Design review of a nanobody against a Streptococcus DUF1310 family protein

The surface this nanobody covers is an exposed strand edge and the helices beside it, on a DUF1310 family protein from Streptococcus. The binding effects described here, like the structures, come from prediction and have not been measured.

Target sequence, possibly one domain of the protein: MVFKQHTEKEKMIAIAHSAEAMQIYEKHMKANDSRAFSEQGIIHNYKINDSELNYNPMGGMEVTVYVNNDTNKYFQFTILDNGNGKLESGSYIISADLDNDLETNKK

Starting nanobody: QVQLVESGGGLVQPGGSLRLSCAASGFTFEDRDMNWVRQPPGKGLEWVSGISYDGDDTTYADSVEGRFTIIRDNDKKMVYLQMTSLKTEDTAVYYCAREEPPPPGLPGKRIVVEGQGTQVTVSS

Backbone model:
């Protein structure tokens, strides 16, 4: 008898693309750019980088998203399961190119 | 302009040592907690180490604790990462990063990865 078992990567992809995880990404994007996902915003779209998904040894999953189809403009989130099936985020990484875009627009 | 310029990377054998440097300019360096992050081949960024603005508190990822030491010099506006007992798993581009407070209403800290990084390759 052969059982097919989901890989750790398949599990990570499912979590990273969940509605709850995407709400976290978009909340951060709107906090950084109040006009995100509009013509007037800096952030118009994002894509999740499935190939670089990774569990942090300290806990949580590292999720990189690219903004506006530009690999030099990214966020990396740490996604944590709080034990109730709800996801949370901690500190996050932002690329300098994206940070510069966001800082320039505030001026 | 904010600039963080990493240097000191190279090719070393397993068990070897390297010291990375990060020269900072364009912001009030002594008011910011600083971090090292790295990107292994084909993977996302991995936090390595952090040091408080005054140097009193240091933190390390479990994978590097006991082997790596983060140091800062506020007079010279420098951050260093002293690496010893290097392993092939330490192969990555290493970035110096500053911390900023998060936007209002969000938890956590905002870590900004600046610069081009410095390549560390651990191979026999």
């Amino acid at each position: 008898m052969v059982f097919k078992q989901h890989t750790e990567k398949e599990k990570m992809i499912a979590i990273a693309h969940s509605a709850e995880a995407m709400q976290i990404y978009e909340k951060h994007m709107k906090a950084n750019d109040s006009r995100a996902f509009s013509e007037q915003g800096i952030i118009h779209n994002y894509k999740i980088n499935d190939s670089e998904l990774n569990y942090n040894p300290m806990g949580g999953m590292e999720v990189t998203v690219y903004v506006n189809n530009d690999t030099n403009k990214y966020f990396q989130f740490t996604i944590l399961d709080n034990g109730n099936g709800k996801l949370e985020s901690g500190s996050y990484i932002i690329s300098a190119d994206l940070d510069n875009d966001l800082e320039t627009n505030k001026k | 302009q904010v600039q963080l310029v990493e240097s000191g990377g190279g090719l070393v054998q397993p068990g070897g040592s390297l010291r990375l440097s990060c020269a900072a300019s364009g912001f009030t360096f002594e008011d910011r907690d600083m971090n090292w992050v790295r990107q292994p081949p084909g993977k996302g960024l991995e936090w390595v180490s952090g040091i408080s603005y005054d140097g009193d508190d240091t933190t390390y990822a479990d994978s590097v604790e006991g082997r790596f030491t983060i140091i800062r010099d506020n007079d010279k506006k420098m951050v260093y990462l002293q690496m010893t007992s290097l392993k092939t798993e330490d192969t990555a581009v290493y970035y110096c990063a500053r911390e900023e407070p998060p936007p209002p209403g969000l938890p956590g800290k905002r870590i900004v990865v600046e610069g081009q990084g410095t390549q560390v390759t651990v191979s026999s």

Numbering runs sequentially along each chain and follows no antibody scheme. In the starting design, binder residues 109 to 113, in the long CDR3 loop, form backbone hydrogen bonds with the target from S91 to A96. Binder P103 and L106 rest on the helix carrying target A31, while binder R98 and R110 form salt bridges with target D99. Framework residue L45 lies against target Y74 and I93. Each mutant is built on and compared with the current lead, initially this design.

The first mutant, V112N, replaces a valine that sits against target I94, A96 and D99. The predicted effect is strongly negative, and no reliable pose emerges. A polar amide probably suits the nonpolar I94 and A96 poorly.

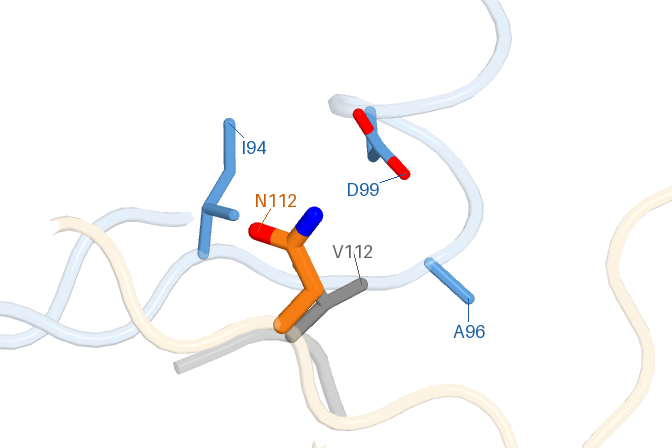
Binder change V112N, with the old side chain in gray, the new one in orange, and target I94, A96 and D99 in blue. Here and below, any dashes link polar atoms that lie close in one sampled model; the description keeps to bonds found in a majority of the models.

V112D puts an acid in place of the same valine. The modelled interaction gets much weaker, with no dependable placement of the binder. Burying a charge is likely costly, especially beside the negative target D99.

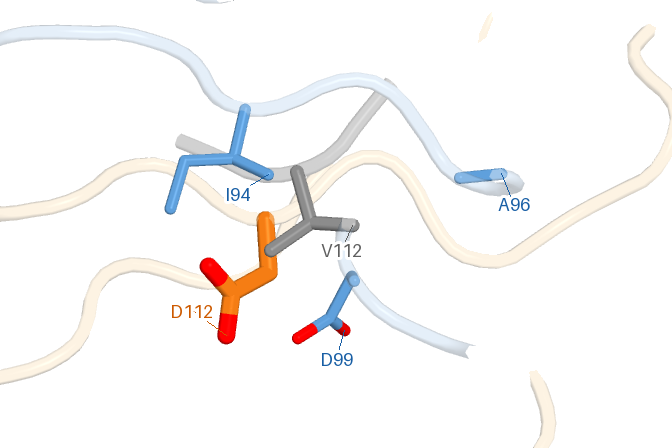
Binder change V112D with target I94, A96 and D99.

L106M and V113P come together. Binder L106 touches target K27, H28 and A31, while V113 contacts target I93 and pairs its backbone with I94 and A96. The predicted effect is negative and large, and the pose is uncertain. Proline lacks the backbone NH needed for strand pairing, which makes it the likelier cause, though neither change is tested alone.

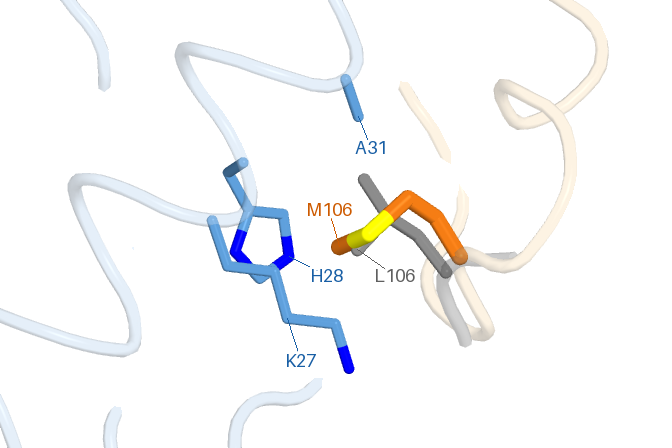
Binder change L106M with target K27, H28 and A31.

L106R alters the same helix contact and is paired with I111P, at a residue that touches target I93 and bonds to the backbone of Y92 and I94. A far weaker modelled interaction results, without a trustworthy pose. Proline may again interrupt the pairing, and arginine may be repelled by target K27.

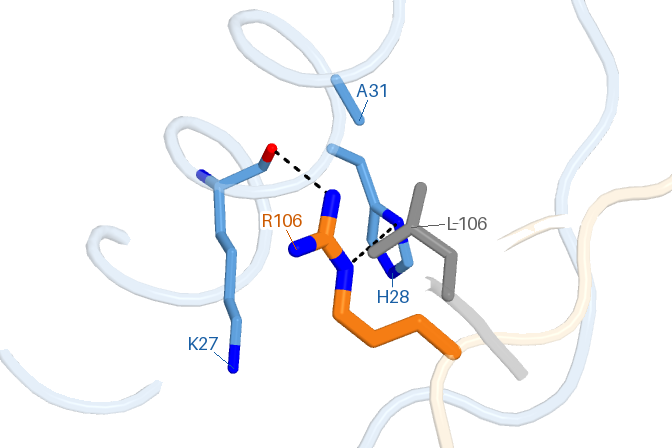
Binder change L106R with target K27, H28 and A31.

The next mutant combines D56S and K109R. Binder D56 has no persistent target contact, and K109 bonds through its backbone to target S91 and Y92. The predicted effect is positive, and both changes enter the current lead. R109 keeps those bonds and adds a side-chain hydrogen bond to S91, while S56 makes no lasting contact. The new bond may explain the gain, but removing the charge at 56 could also contribute.

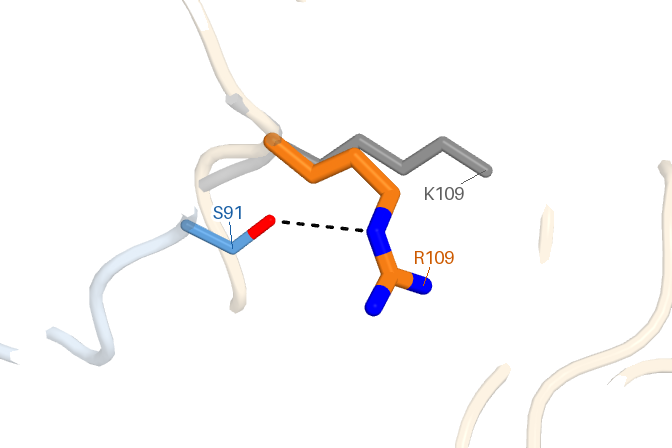
Binder change K109R with target S91.

R109H and I111L replace that arginine and the isoleucine lying on target I93. The modelled interaction gets weaker. Backbone pairing survives and L111 still touches I93, but the side-chain bond to S91 goes. Binder R110 loses its hydrogen bond to target Y92 and gains a salt bridge to E103, and binder V113 leaves I93. The lost contacts plausibly matter, though the two changes cannot be separated.

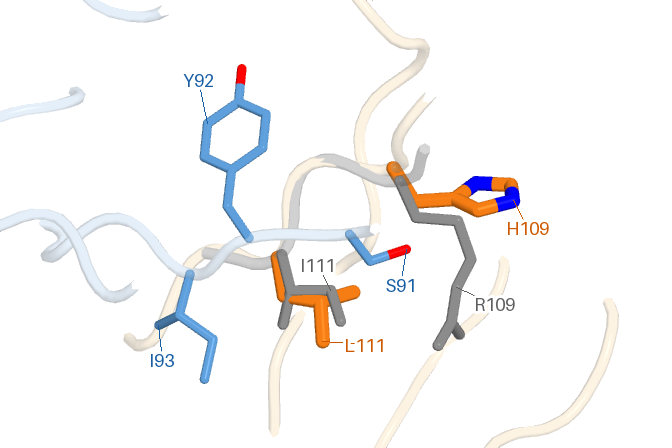
Binder changes I111L and R109H with target S91, Y92 and I93.

R110F is combined with V112Y. Besides its bridge to target D99, R110 hydrogen-bonds to N32 and Y92 and lies along Y92 and I94, next to the patch covered by binder V112. The predicted effect is strongly negative, leaving no credible pose. Loss of arginine's polar contacts, crowding by the rings, or both could be responsible.

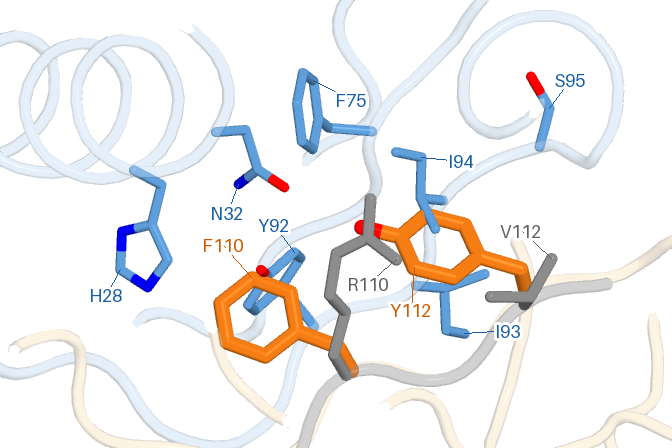
Binder changes R110F and V112Y, laid onto the earlier design's pose, with target H28, N32, F75 and Y92 to S95.

R98L and I111M replace the other arginine bridging to target D99 and the isoleucine on target I93. Here the modelled interaction gets much weaker, and the binder cannot be placed with confidence. The missing charge may matter, as may exchanging a strand-favoring, branched residue for flexible methionine.

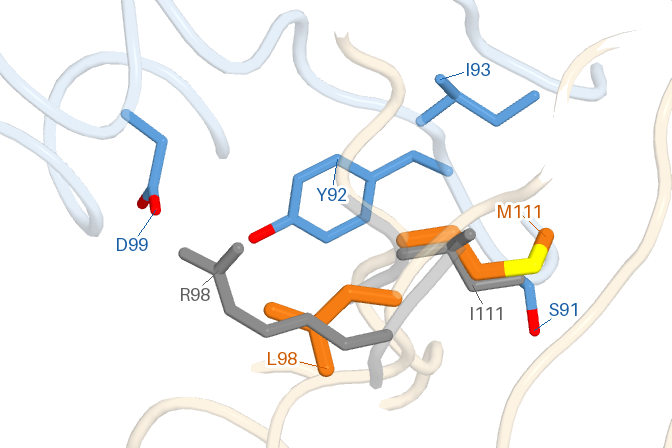
Binder changes I111M and R98L with target S91, Y92, I93 and D99.

R32Y changes a binder residue with no stable target contact. Its predicted effect is negative. The tyrosine makes no stable contact either, but binder E100 now lies close to target D99 and E103. The arginine may have been restraining or offsetting E100, limiting repulsion between these acids.

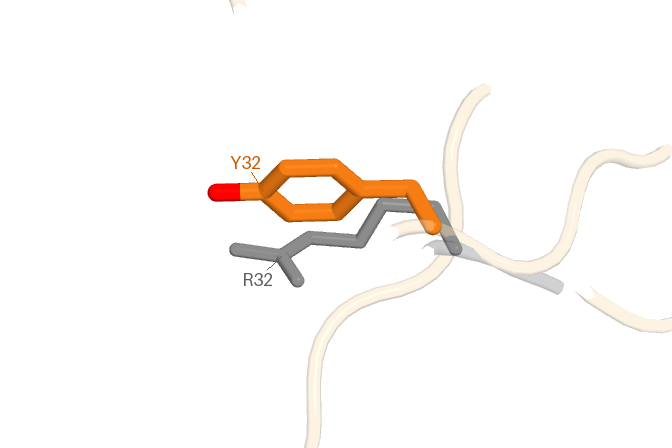
Binder change R32Y, with no target residue near enough to draw.

R109S shortens the side chain that hydrogen-bonds to target S91. The modelled interaction weakens. That bond disappears while the backbone bonds remain, and binder R110 and V113 shift their contacts just as in the mutant containing R109H. This single change suggests that arginine helps both through its own bond and by positioning its neighbors.

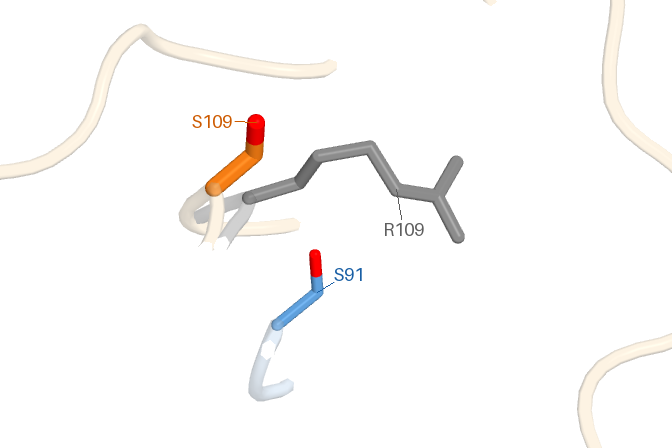
Binder change R109S with target S91.

G108T adds a side chain where glycine only grazes target G90 and S91. The predicted effect is negative. T108 hydrogen-bonds to target H28 and touches G90, and binder L106 reaches target Y92. However, binder R109 loses its bonds to S91, and R110 its bond to Y92. The added contacts seem to come at the expense of the adjoining strand's fit.

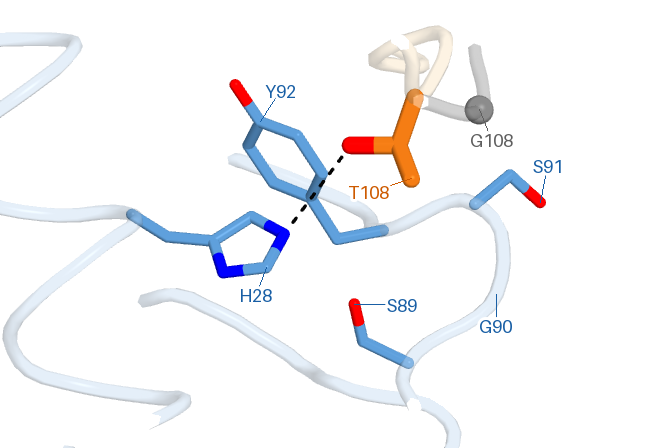
Binder change G108T with target H28 and S89 to Y92.

P107N replaces a proline in marginal contact with target S89 and G90. The modelled interaction is essentially unchanged, so the current lead keeps its proline. N107 has no sustained contact, and binder L106 gains one with target Y92. Position 107 appears to contribute little directly.

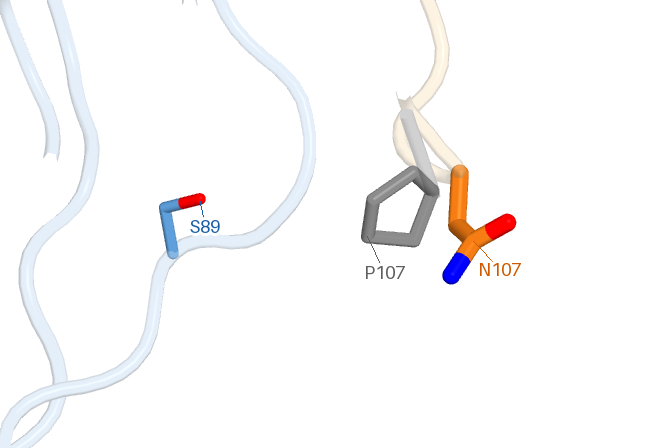
Binder change P107N with target S89.

P103L and G108P change the proline resting on target A31 and the glycine near target G90 and S91. A large negative effect is predicted, and no convincing pose is found. Proline at 108 may forbid a backbone shape that glycine allows, although this pair alone cannot assign the cause.

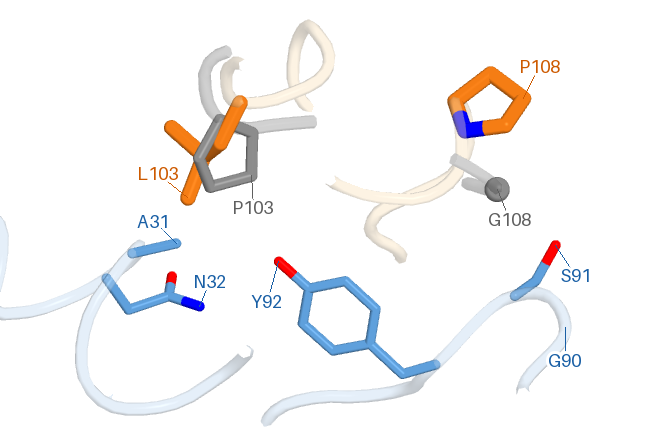
Binder changes P103L and G108P with target A31, N32, G90, S91 and Y92.

P103L is then made alone, at the same contact with target A31. The modelled interaction gets stronger, and this mutant becomes the current lead. L103 touches both A31 and N32, and binder L106 meets target Y92. The added packing apparently outweighs the loss of side-chain hydrogen bonds from binder R109 to S91 and from R110 to N32 and Y92. This also points to G108P as the problem in the preceding pair.

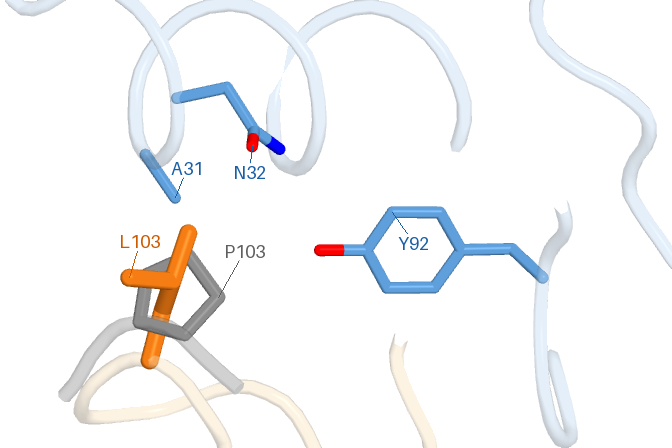
Binder change P103L with target A31, N32 and Y92.

V113Y enlarges the valine that touches target I93 and pairs with the backbone of I94 and A96. The predicted effect is strongly negative, with the pose left unresolved. The ring is probably too bulky to fit while the strands stay paired.

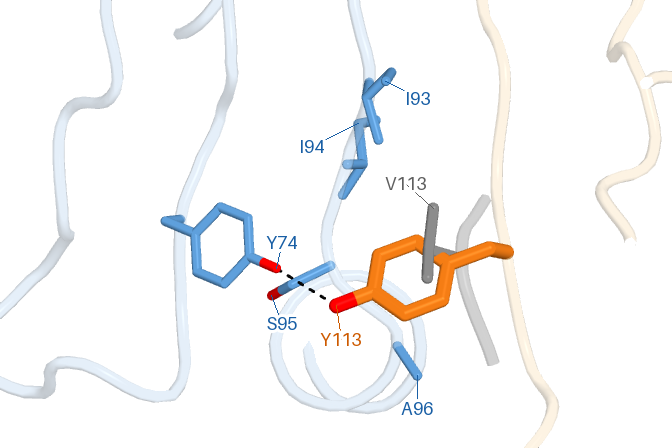
Binder change V113Y with target Y74 and I93 to A96.

D33N, at a binder position without regular target contact, comes with L103P, which returns the leucine on target A31 and N32 to proline. The modelled interaction gets weaker. N33 forms no regular contact, P103 touches both helix residues, and binder R110 regains its bonds to N32 and Y92 and packs against target I94. These contacts do not explain the decline.

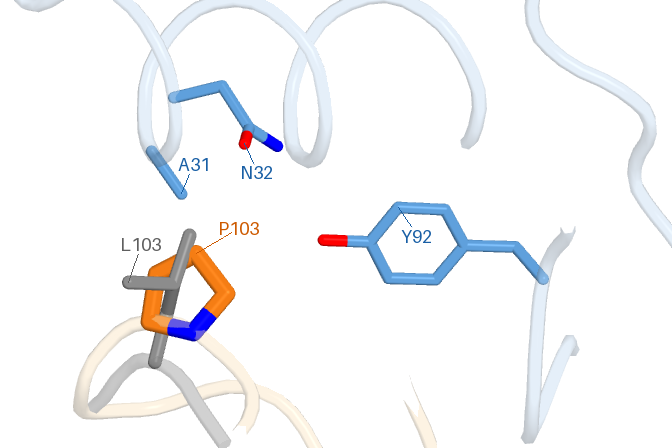
Binder change L103P with target A31, N32 and Y92.

E100L accompanies the same L103P reversion in another mutant. Binder E100 has no consistent target contact. The predicted effect is positive, and the current lead takes both changes. L100 has no consistent contact either, and P103 touches target A31 and N32. Binder R110 gains packing against target I94, while the binder's R98 bridge to D99, L106 contact with Y92 and V113 contact with I93 are lost. With proline restored, only E100L separates this mutant from the earlier D56S and K109R lead, so it earns the credit over that design. A likely reason is less repulsion from target D99 and E103, consistent with the R32Y result.

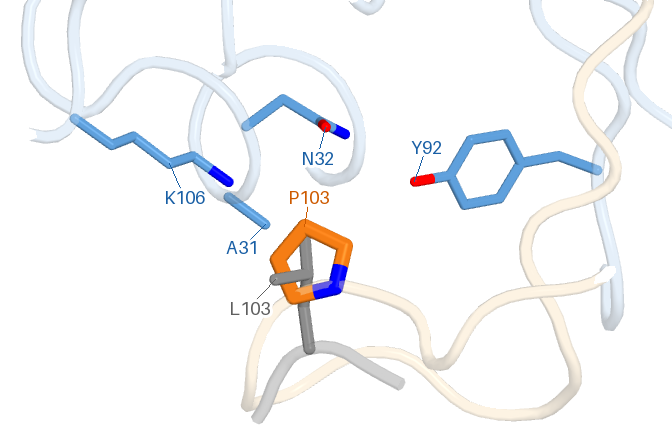
Binder change L103P with target A31, N32, Y92 and K106.

G108D and I111L replace the glycine skimming target G90 and S91 and the isoleucine on target I93. The modelled interaction becomes weaker. L111 keeps the old contacts, and D108 hydrogen-bonds to target H28 and S89 and presses against S89, G90 and Y92. Binder R98 regains its bridge to target D99 and R110 its bond to N32. Against that, R110 loses its D99 bridge, R109 its backbone bond to S91 and P103 its N32 contact, and binder E114 approaches the like-charged D99. As with G108T, a side chain at 108 may displace the loop, though I111L could share the blame.

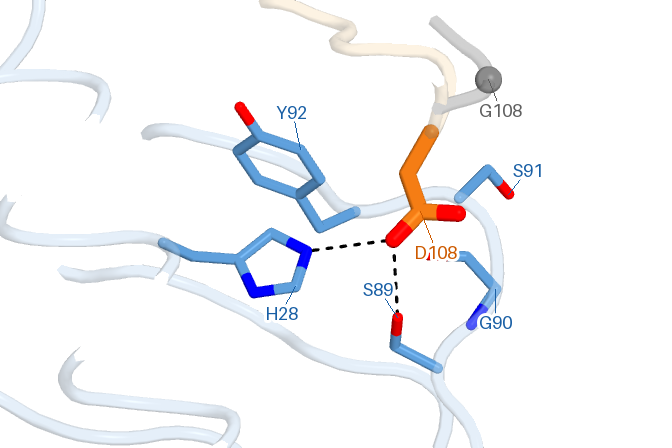
Binder change G108D with target H28 and S89 to Y92.

The best design overall carries D56S, E100L and K109R. Its modelled interaction is much stronger than that of the starting design, and its interface is predicted with confidence.

Final nanobody: QVQLVESGGGLVQPGGSLRLSCAASGFTFEDRDMNWVRQPPGKGLEWVSGISYDGSDTTYADSVEGRFTIIRDNDKKMVYLQMTSLKTEDTAVYYCARELPPPPGLPGRRIVVEGQGTQVTVSS

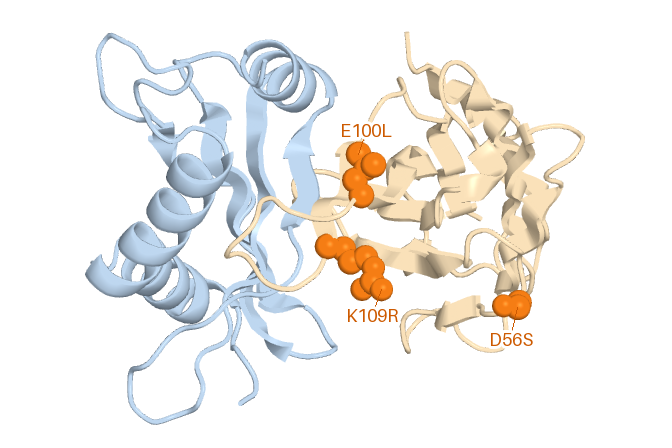
The final complex, with the target in pale blue, the binder in pale orange and the side chains that differ from the start as orange spheres.

The predictions favor a binder whose residues 109 to 113 pair with the target backbone from S91 to A96. Arginine is the preferred residue among those tried at 109. The best design also keeps arginine at 110, lying along target Y92 and I94 and bridging to D99 and E103, followed by the branched, nonpolar I111, V112 and V113. Nonpolar side chains cover the neighboring helix, with proline or leucine at binder 103 and leucine at 106. In the framework, K43 touches target N54, G44 bonds to E52, and L45 meets Y74, Q76 and I93, though none of these positions is varied.

The predictions also favor glycine at binder 108, arginine over tyrosine at 32, and leucine over an acid at 100, near the target's acidic helix. They argue against polar or acidic residues at 112, a bulky ring at 113 and, on the evidence of paired changes, proline at 108, 111 or 113. Extra contacts that disturb the strand pairing are not expected to strengthen binding.